# Nanobody mutations at a loop-rich site on a fungal phosphatidylethanolamine-binding protein

A loop phenylalanine, flanked by glutamine and glycine, projects from the target and rests against the nanobody's framework and CDR3. The target is a phosphatidylethanolamine-binding protein from Sordariomycetes. All structures and binding effects described here come from computation, not from experiment.

Target sequence: MSQVTKSFEEHNIIPDVLPAGTQVPHNLGIHWPKVNLRAPGDRLHRDEVQETPTITTDLKPKDADTQEYVLLMVDPDLTHYNDRTFGQVRHWLVPKVKLSSDGNVSINQAATISPYVGPAPLAAHLVVGESRPSRYTFLLLKHRTAGPPAVLDPDTLKAHYEGDAGQFGGEMQNVIDRMGFDTAVFMQKNGLEVVAGTFMFVEGNVKSTLANAGLLATGVAQKVAGQ

Starting nanobody sequence: DVQLVESGGGLVQPGGSLRLSCAASGFTNRIPAMGWFRQAPGKEREFIGGILVILGATYYAVSVKGRFTISRDNSKNTLYLQMNSLRPEDTAVYYCAAVVFGKDKPYEGKIYWGQGTLVTVSS

Numbering is sequential along each chain and follows no antibody scheme. The projecting phenylalanine, target F168, meets binder F37, F47, V99 and I111. Target M172, V175 and I176 form a hydrophobic helical patch, while a second loop phenylalanine, target F86, touches all three CDRs. Each step mutates the best design so far and is compared with it.

## Step 1: F101→V

F101→V in CDR3 gives a large predicted loss. The original ring lies against target F86, M179 and G180, whereas the variant has no reliable bound position. Valine is short and branches close to the backbone, so it probably cannot reach across this patch despite being hydrophobic. The starting design is retained.

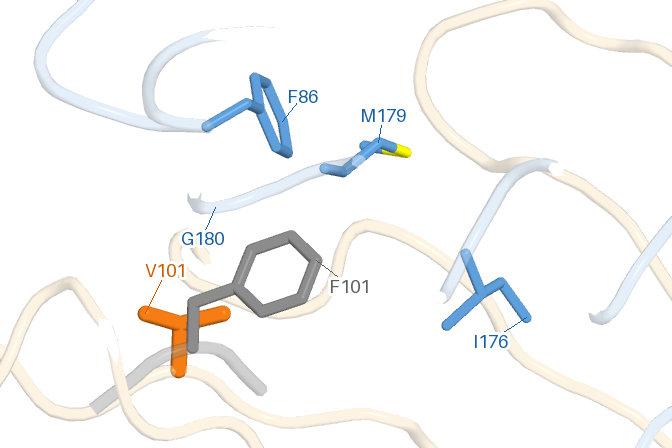
F101→V, overlaid on the earlier pose, with the old side chain gray, the new one orange and target F86, I176, M179 and G180 blue. Only one of the repeated predictions is pictured each time, with dashes for its possible hydrogen bonds; a bond that most other predictions lack is treated as absent in the text.

## Step 2: R30→K + L52→S + F101→W

A large predicted loss follows from R30→K + L52→S + F101→W, and the set is dropped. Beforehand, binder R30 in CDR1 touches target T85 and F86, binder L52 in CDR2 covers target M172 and V175, and binder F101 sits on the target's F86 patch. The variant cannot be placed with confidence. Serine may leave the hydrophobic helix uncovered, or tryptophan may be too bulky, but the effects cannot be separated.

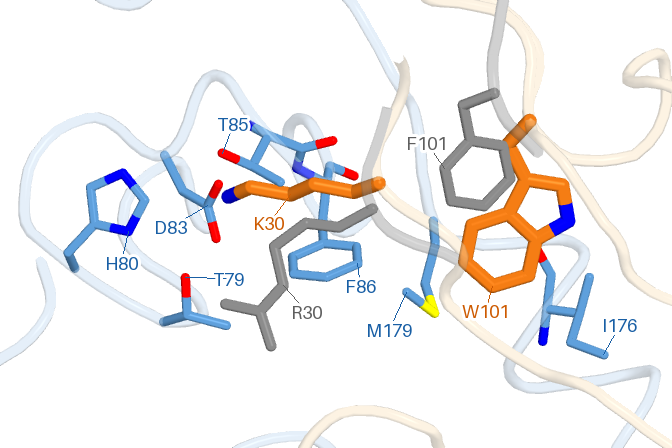
F101→W and R30→K, overlaid on the earlier pose near target T85, F86 and M179.

## Step 3: L52→S + L55→I + A57→G

The CDR2 combination L52→S + L55→I + A57→G produces a large predicted loss and is not kept. Binder L55 originally only grazes target L122, and binder A57 has no lasting contact. No dependable complex emerges for the variant. Removing leucine from target M172 and V175 is a plausible cause shared with step 2, although L52→S is never tested alone.

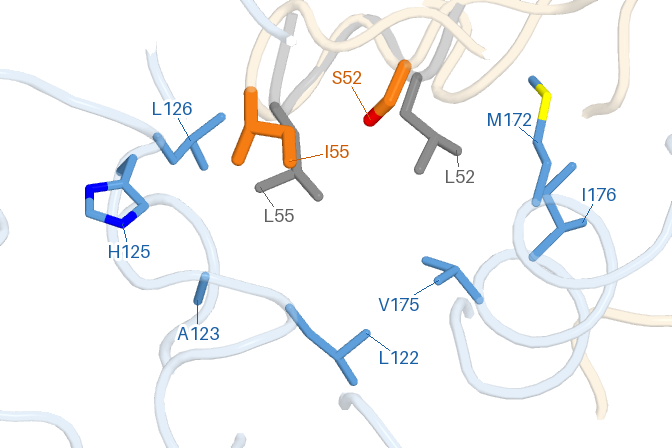
L55→I and L52→S, overlaid on the earlier pose near target L122, M172 and V175.

## Step 4: I31→V + L55→R

With I31→V + L55→R, the predicted loss is large, so the starting design stands. Both original contacts are faint: binder I31 in CDR1 with target F86, and binder L55 with target L122. They do little to explain why the variant finds no convincing pose, though a long, charged arginine could be hard to accommodate at this edge.

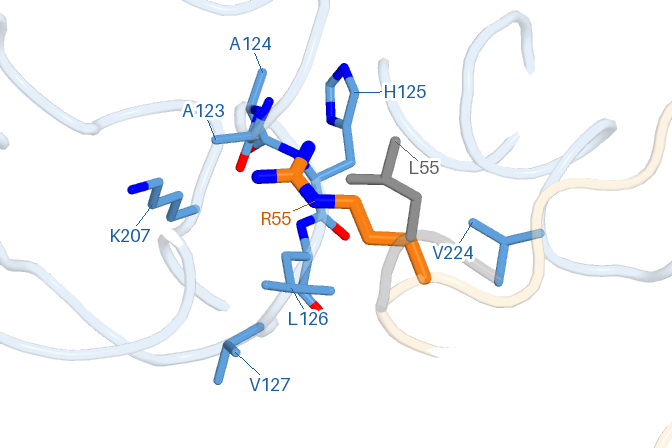
L55→R, overlaid on the earlier pose near target A123, H125, L126 and K207.

## Step 5: L52→I + F101→L + I111→N

L52→I + F101→L + I111→N yields a large predicted gain and becomes the best design so far. Binder I52 keeps target M172 and V175 and adds I176, suggesting a better fit to the helix. Binder L101 retains only target F86. In CDR3, binder N111 brushes target A165 and F168, where isoleucine had rested on Q167 and F168; an amide may suit this largely polar loop. The nanobody shifts, and its R30 leaves target T85 and F86. No single mutation can take the credit.

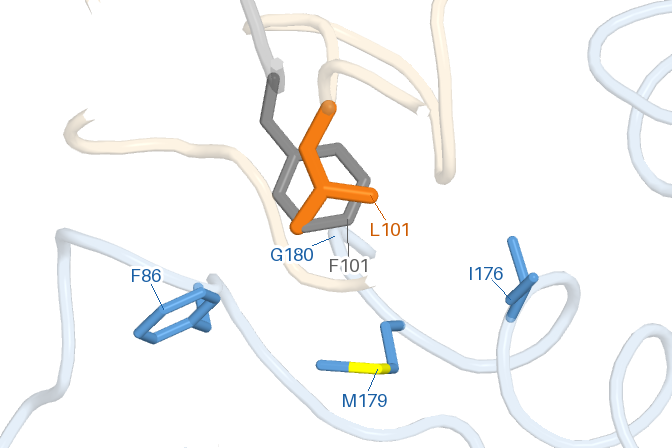
F101→L beside target F86, I176, M179 and G180.

## Step 6: G102→E

G102→E in CDR3 leaves predicted binding essentially unchanged. Neither glycine nor glutamate makes a consistent contact with the target, so the added charge apparently has nothing to engage. Glycine stays.

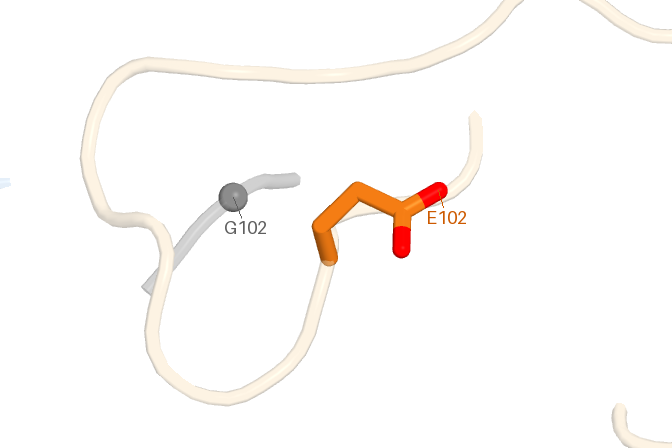
G102→E, with no target residue near enough to be drawn.

## Step 7: G109→K

G109→K in CDR3 brings a predicted gain and is carried forward. Where glycine had no stable contact, lysine lies against target I176 and hydrogen-bonds to the backbone of target M179. Its hydrocarbon stem can cover a nonpolar surface while its amino group reaches a backbone carbonyl, which likely explains the benefit. The pose adjusts, and binder Y107 picks up target Y161.

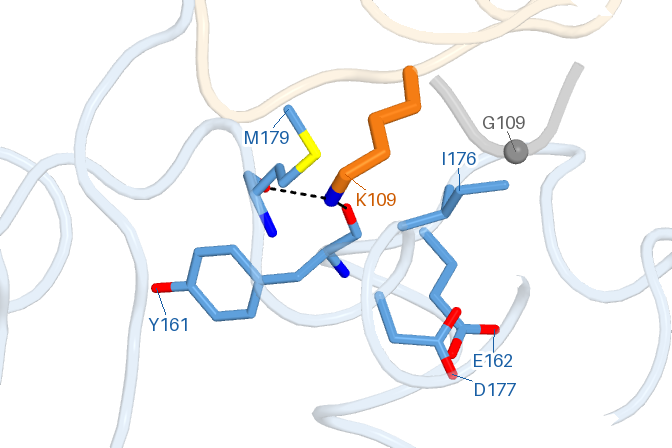
G109→K near target Y161, I176 and M179, with the old binder overlaid on the new pose.

## Step 8: Y107→R

For Y107→R in CDR3, the predicted effect is about neutral. Tyrosine rests on target Y161 and V185. In a shifted pose, arginine instead touches target G87 and hydrogen-bonds to the backbone of target R84, while binder K105 forms a salt bridge with target D182. Repulsion between the two arginines may offset these additions. The tyrosine is retained.

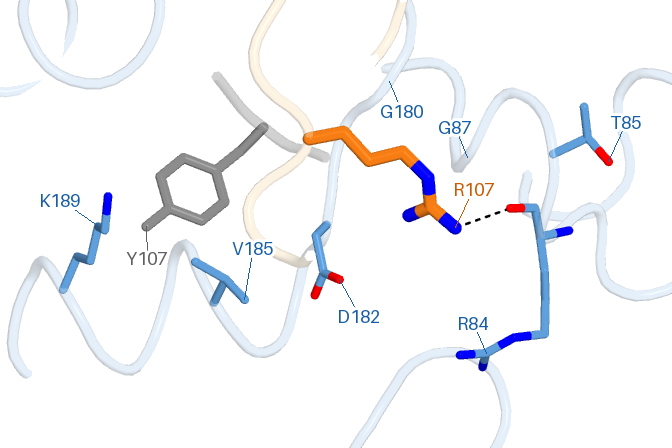
Y107→R among target R84, G87, D182 and V185.

## Step 9: R30→Y + M34→I + I51→L

R30→Y + M34→I + I51→L results in a predicted loss and is set aside. In the best design so far, binder R30 touches target T85 and hydrogen-bonds to its backbone; tyrosine instead meets target L78, T79 and F86. Binder positions 34 (CDR1) and 51 (CDR2) remain marginal contacts. As the pose moves, binder K103 and D104 engage target T85, but binder P32 loses target F86 and binder Y107 loses target Y161. The rearrangement may cost more than the new ring supplies.

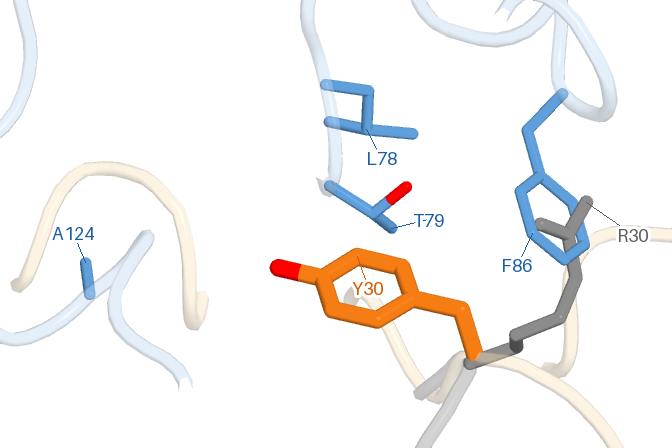
R30→Y near target L78, T79 and F86, with the old binder overlaid on the new pose.

## Step 10: Y59→I + K109→L

Combining Y59→I + K109→L causes a large predicted loss, and neither is kept. The pose changes, and binder position 59 in CDR2 gives up target E171 while holding M172. Binder L109 reaches target Y161 and I176 but cannot make lysine's hydrogen bond to the backbone of target M179. Together with step 7, this suggests that the polar tip matters, though removing the tyrosine may also contribute.

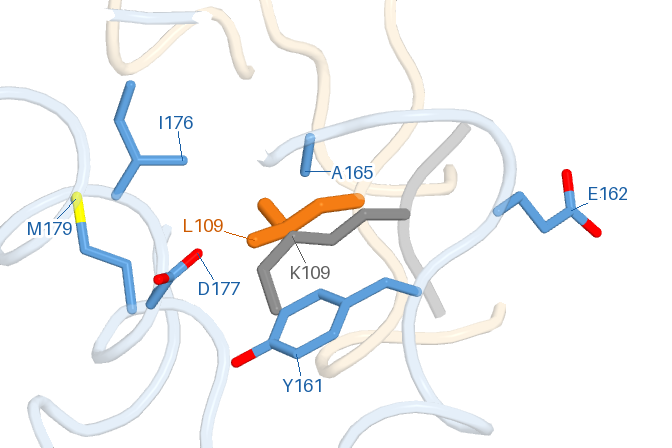
K109→L beside target Y161, I176, D177 and M179.

## Step 11: G50→I + Y107→F

G50→I + Y107→F is rejected with a large predicted loss. Binder G50 in CDR2 only skims target M172, whereas isoleucine presses on target F168. Binder F107 contacts target G180 in place of Y161 and V185. The nanobody resettles, adding contacts to target F168 but separating binder F37 from target Q167 and binder I52 from target V175. Crowding at position 50 is a possible cause, though this pair does not isolate it.

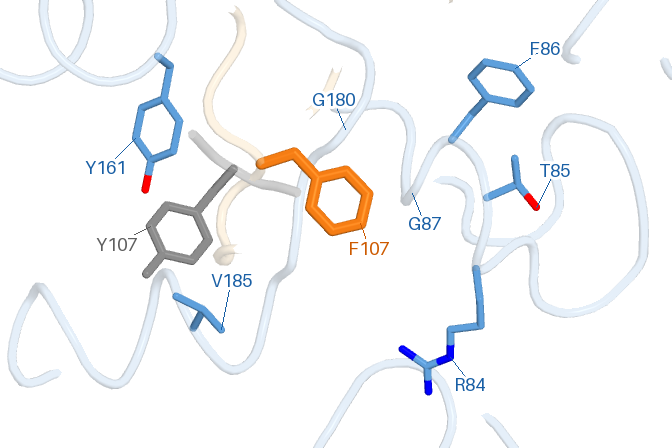
Y107→F near target Y161, G180 and V185.

## Step 12: G35→L + Y107→G

The outcome of G35→L + Y107→G is a predicted loss, so both are discarded. In CDR1, leucine turns a glancing contact with target F168 into packing against F168 and M172. Binder G107 forms a main-chain hydrogen bond with target G180 but has no ring to cover Y161 and V185. In the altered pose, binder P106 takes over target V185. Either added bulk near target F168 or a more flexible CDR3 could be responsible.

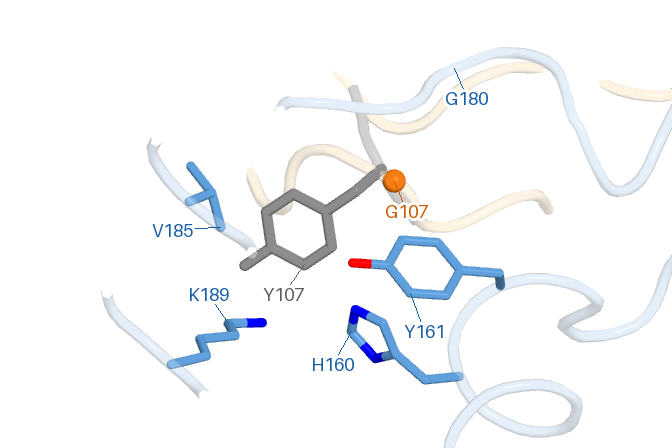
Y107→G near target H160, Y161, G180 and V185.

## Step 13: G50→N

On its own, G50→N gives a large predicted loss. Asparagine replaces glycine's faint contact with a hydrogen bond to the backbone of target F168, yet the nanobody is displaced: binder F47 loses target M172, and binder I52 loses target V175. The latter also happens in step 11, suggesting that a side chain here, polar or not, pushes the binder off the helix. Glycine is kept.

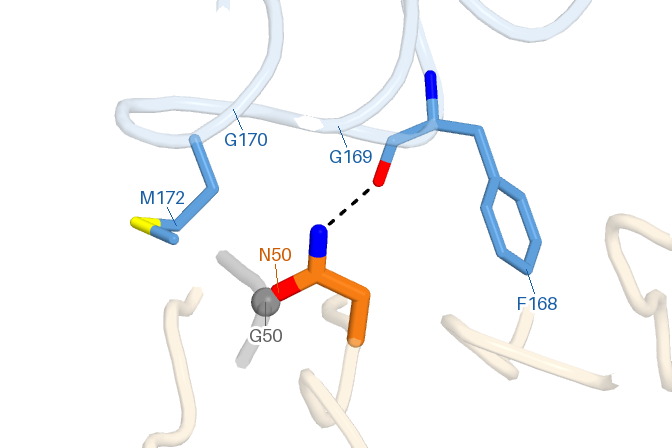
G50→N beside target F168, G169, G170 and M172.

## Step 14: N29→D + L101→F

N29→D + L101→F delivers a predicted gain, and both mutations are adopted. Binder position 29 in CDR1 only grazes target T85 and F86, before and after. Binder L101 by now touches target F86 and G180; the restored phenylalanine adds M179, and binder P106 settles onto target F86, G87 and G180. Some contacts lapse, including that of binder K109 with target I176. Fuller coverage of the target's F86 patch is the likelier explanation, although the aspartate may contribute. F101→L therefore need not have helped in step 5.

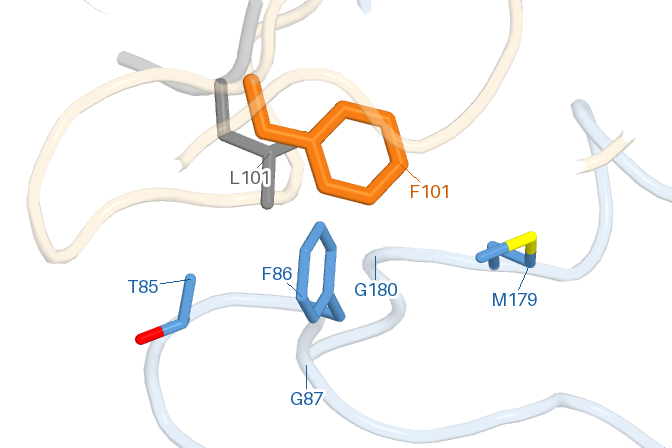
L101→F beside target F86, G87, M179 and G180.

## Step 15: G56→L + F101→M + P106→A

G56→L + F101→M + P106→A makes no appreciable difference to predicted binding and is not adopted. Binder L56 in CDR2 brushes target L215, where glycine had no steady partner. Methionine preserves the ring's contacts with target F86, M179 and G180, suggesting that reach matters more than aromaticity. Binder A106 keeps target F86 and G180 but drops G87, and binder N111 no longer rests on target D164.

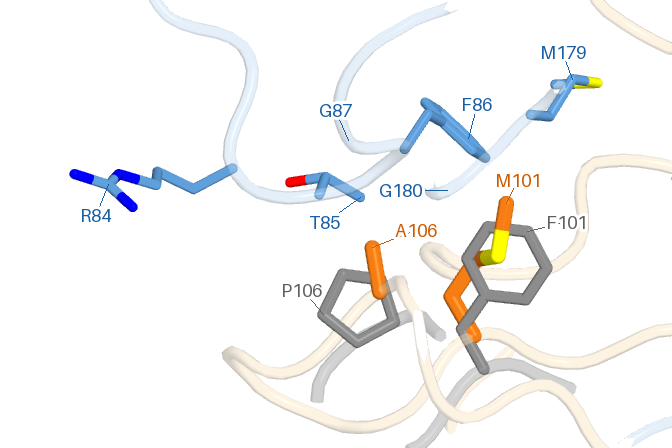
P106→A and F101→M near target F86, G87, M179 and G180.

## The resulting design

The best design overall comes from step 14. It differs from the start by N29→D + L52→I + G109→K + I111→N, with a large predicted gain and a confidently modelled interface.

Final nanobody sequence: DVQLVESGGGLVQPGGSLRLSCAASGFTDRIPAMGWFRQAPGKEREFIGGIIVILGATYYAVSVKGRFTISRDNSKNTLYLQMNSLRPEDTAVYYCAAVVFGKDKPYEKKNYWGQGTLVTVSS

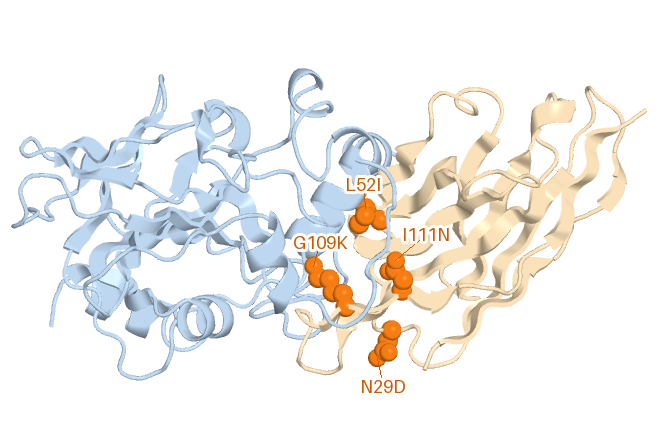
The final complex, with the target pale blue, the binder pale orange and side chains that differ from the start as orange spheres.

## What the target wants from a binder

The predictions favor hydrophobic coverage of three target regions. Target F168 sits against binder F37, F47 and V99. The helix bearing target M172, V175 and I176 takes an aliphatic side chain at binder position 52, supported by binder A33 and Y59. The patch around target F86 is covered by binder P32, I54, P106 and position 101, where phenylalanine or the similarly long methionine fits.

Around this core, the favored design offers hydrogen-bonding side chains to the target's backbone. Binder K109, the only mutation with an isolated predicted gain, bonds to the main chain of target I176, D177 and M179. Binder N111 does so at target D164 and A165. Binder positions 102 and 107 tolerate glutamate and arginine, respectively.

The predictions argue against shortening binder position 101 to valine or filling the space at binder G50. Less certainly, because they appear only in combinations, serine at 52, arginine at 55 and leucine at 109 are disfavored. A new hydrogen bond is unlikely to help if it displaces existing hydrophobic packing.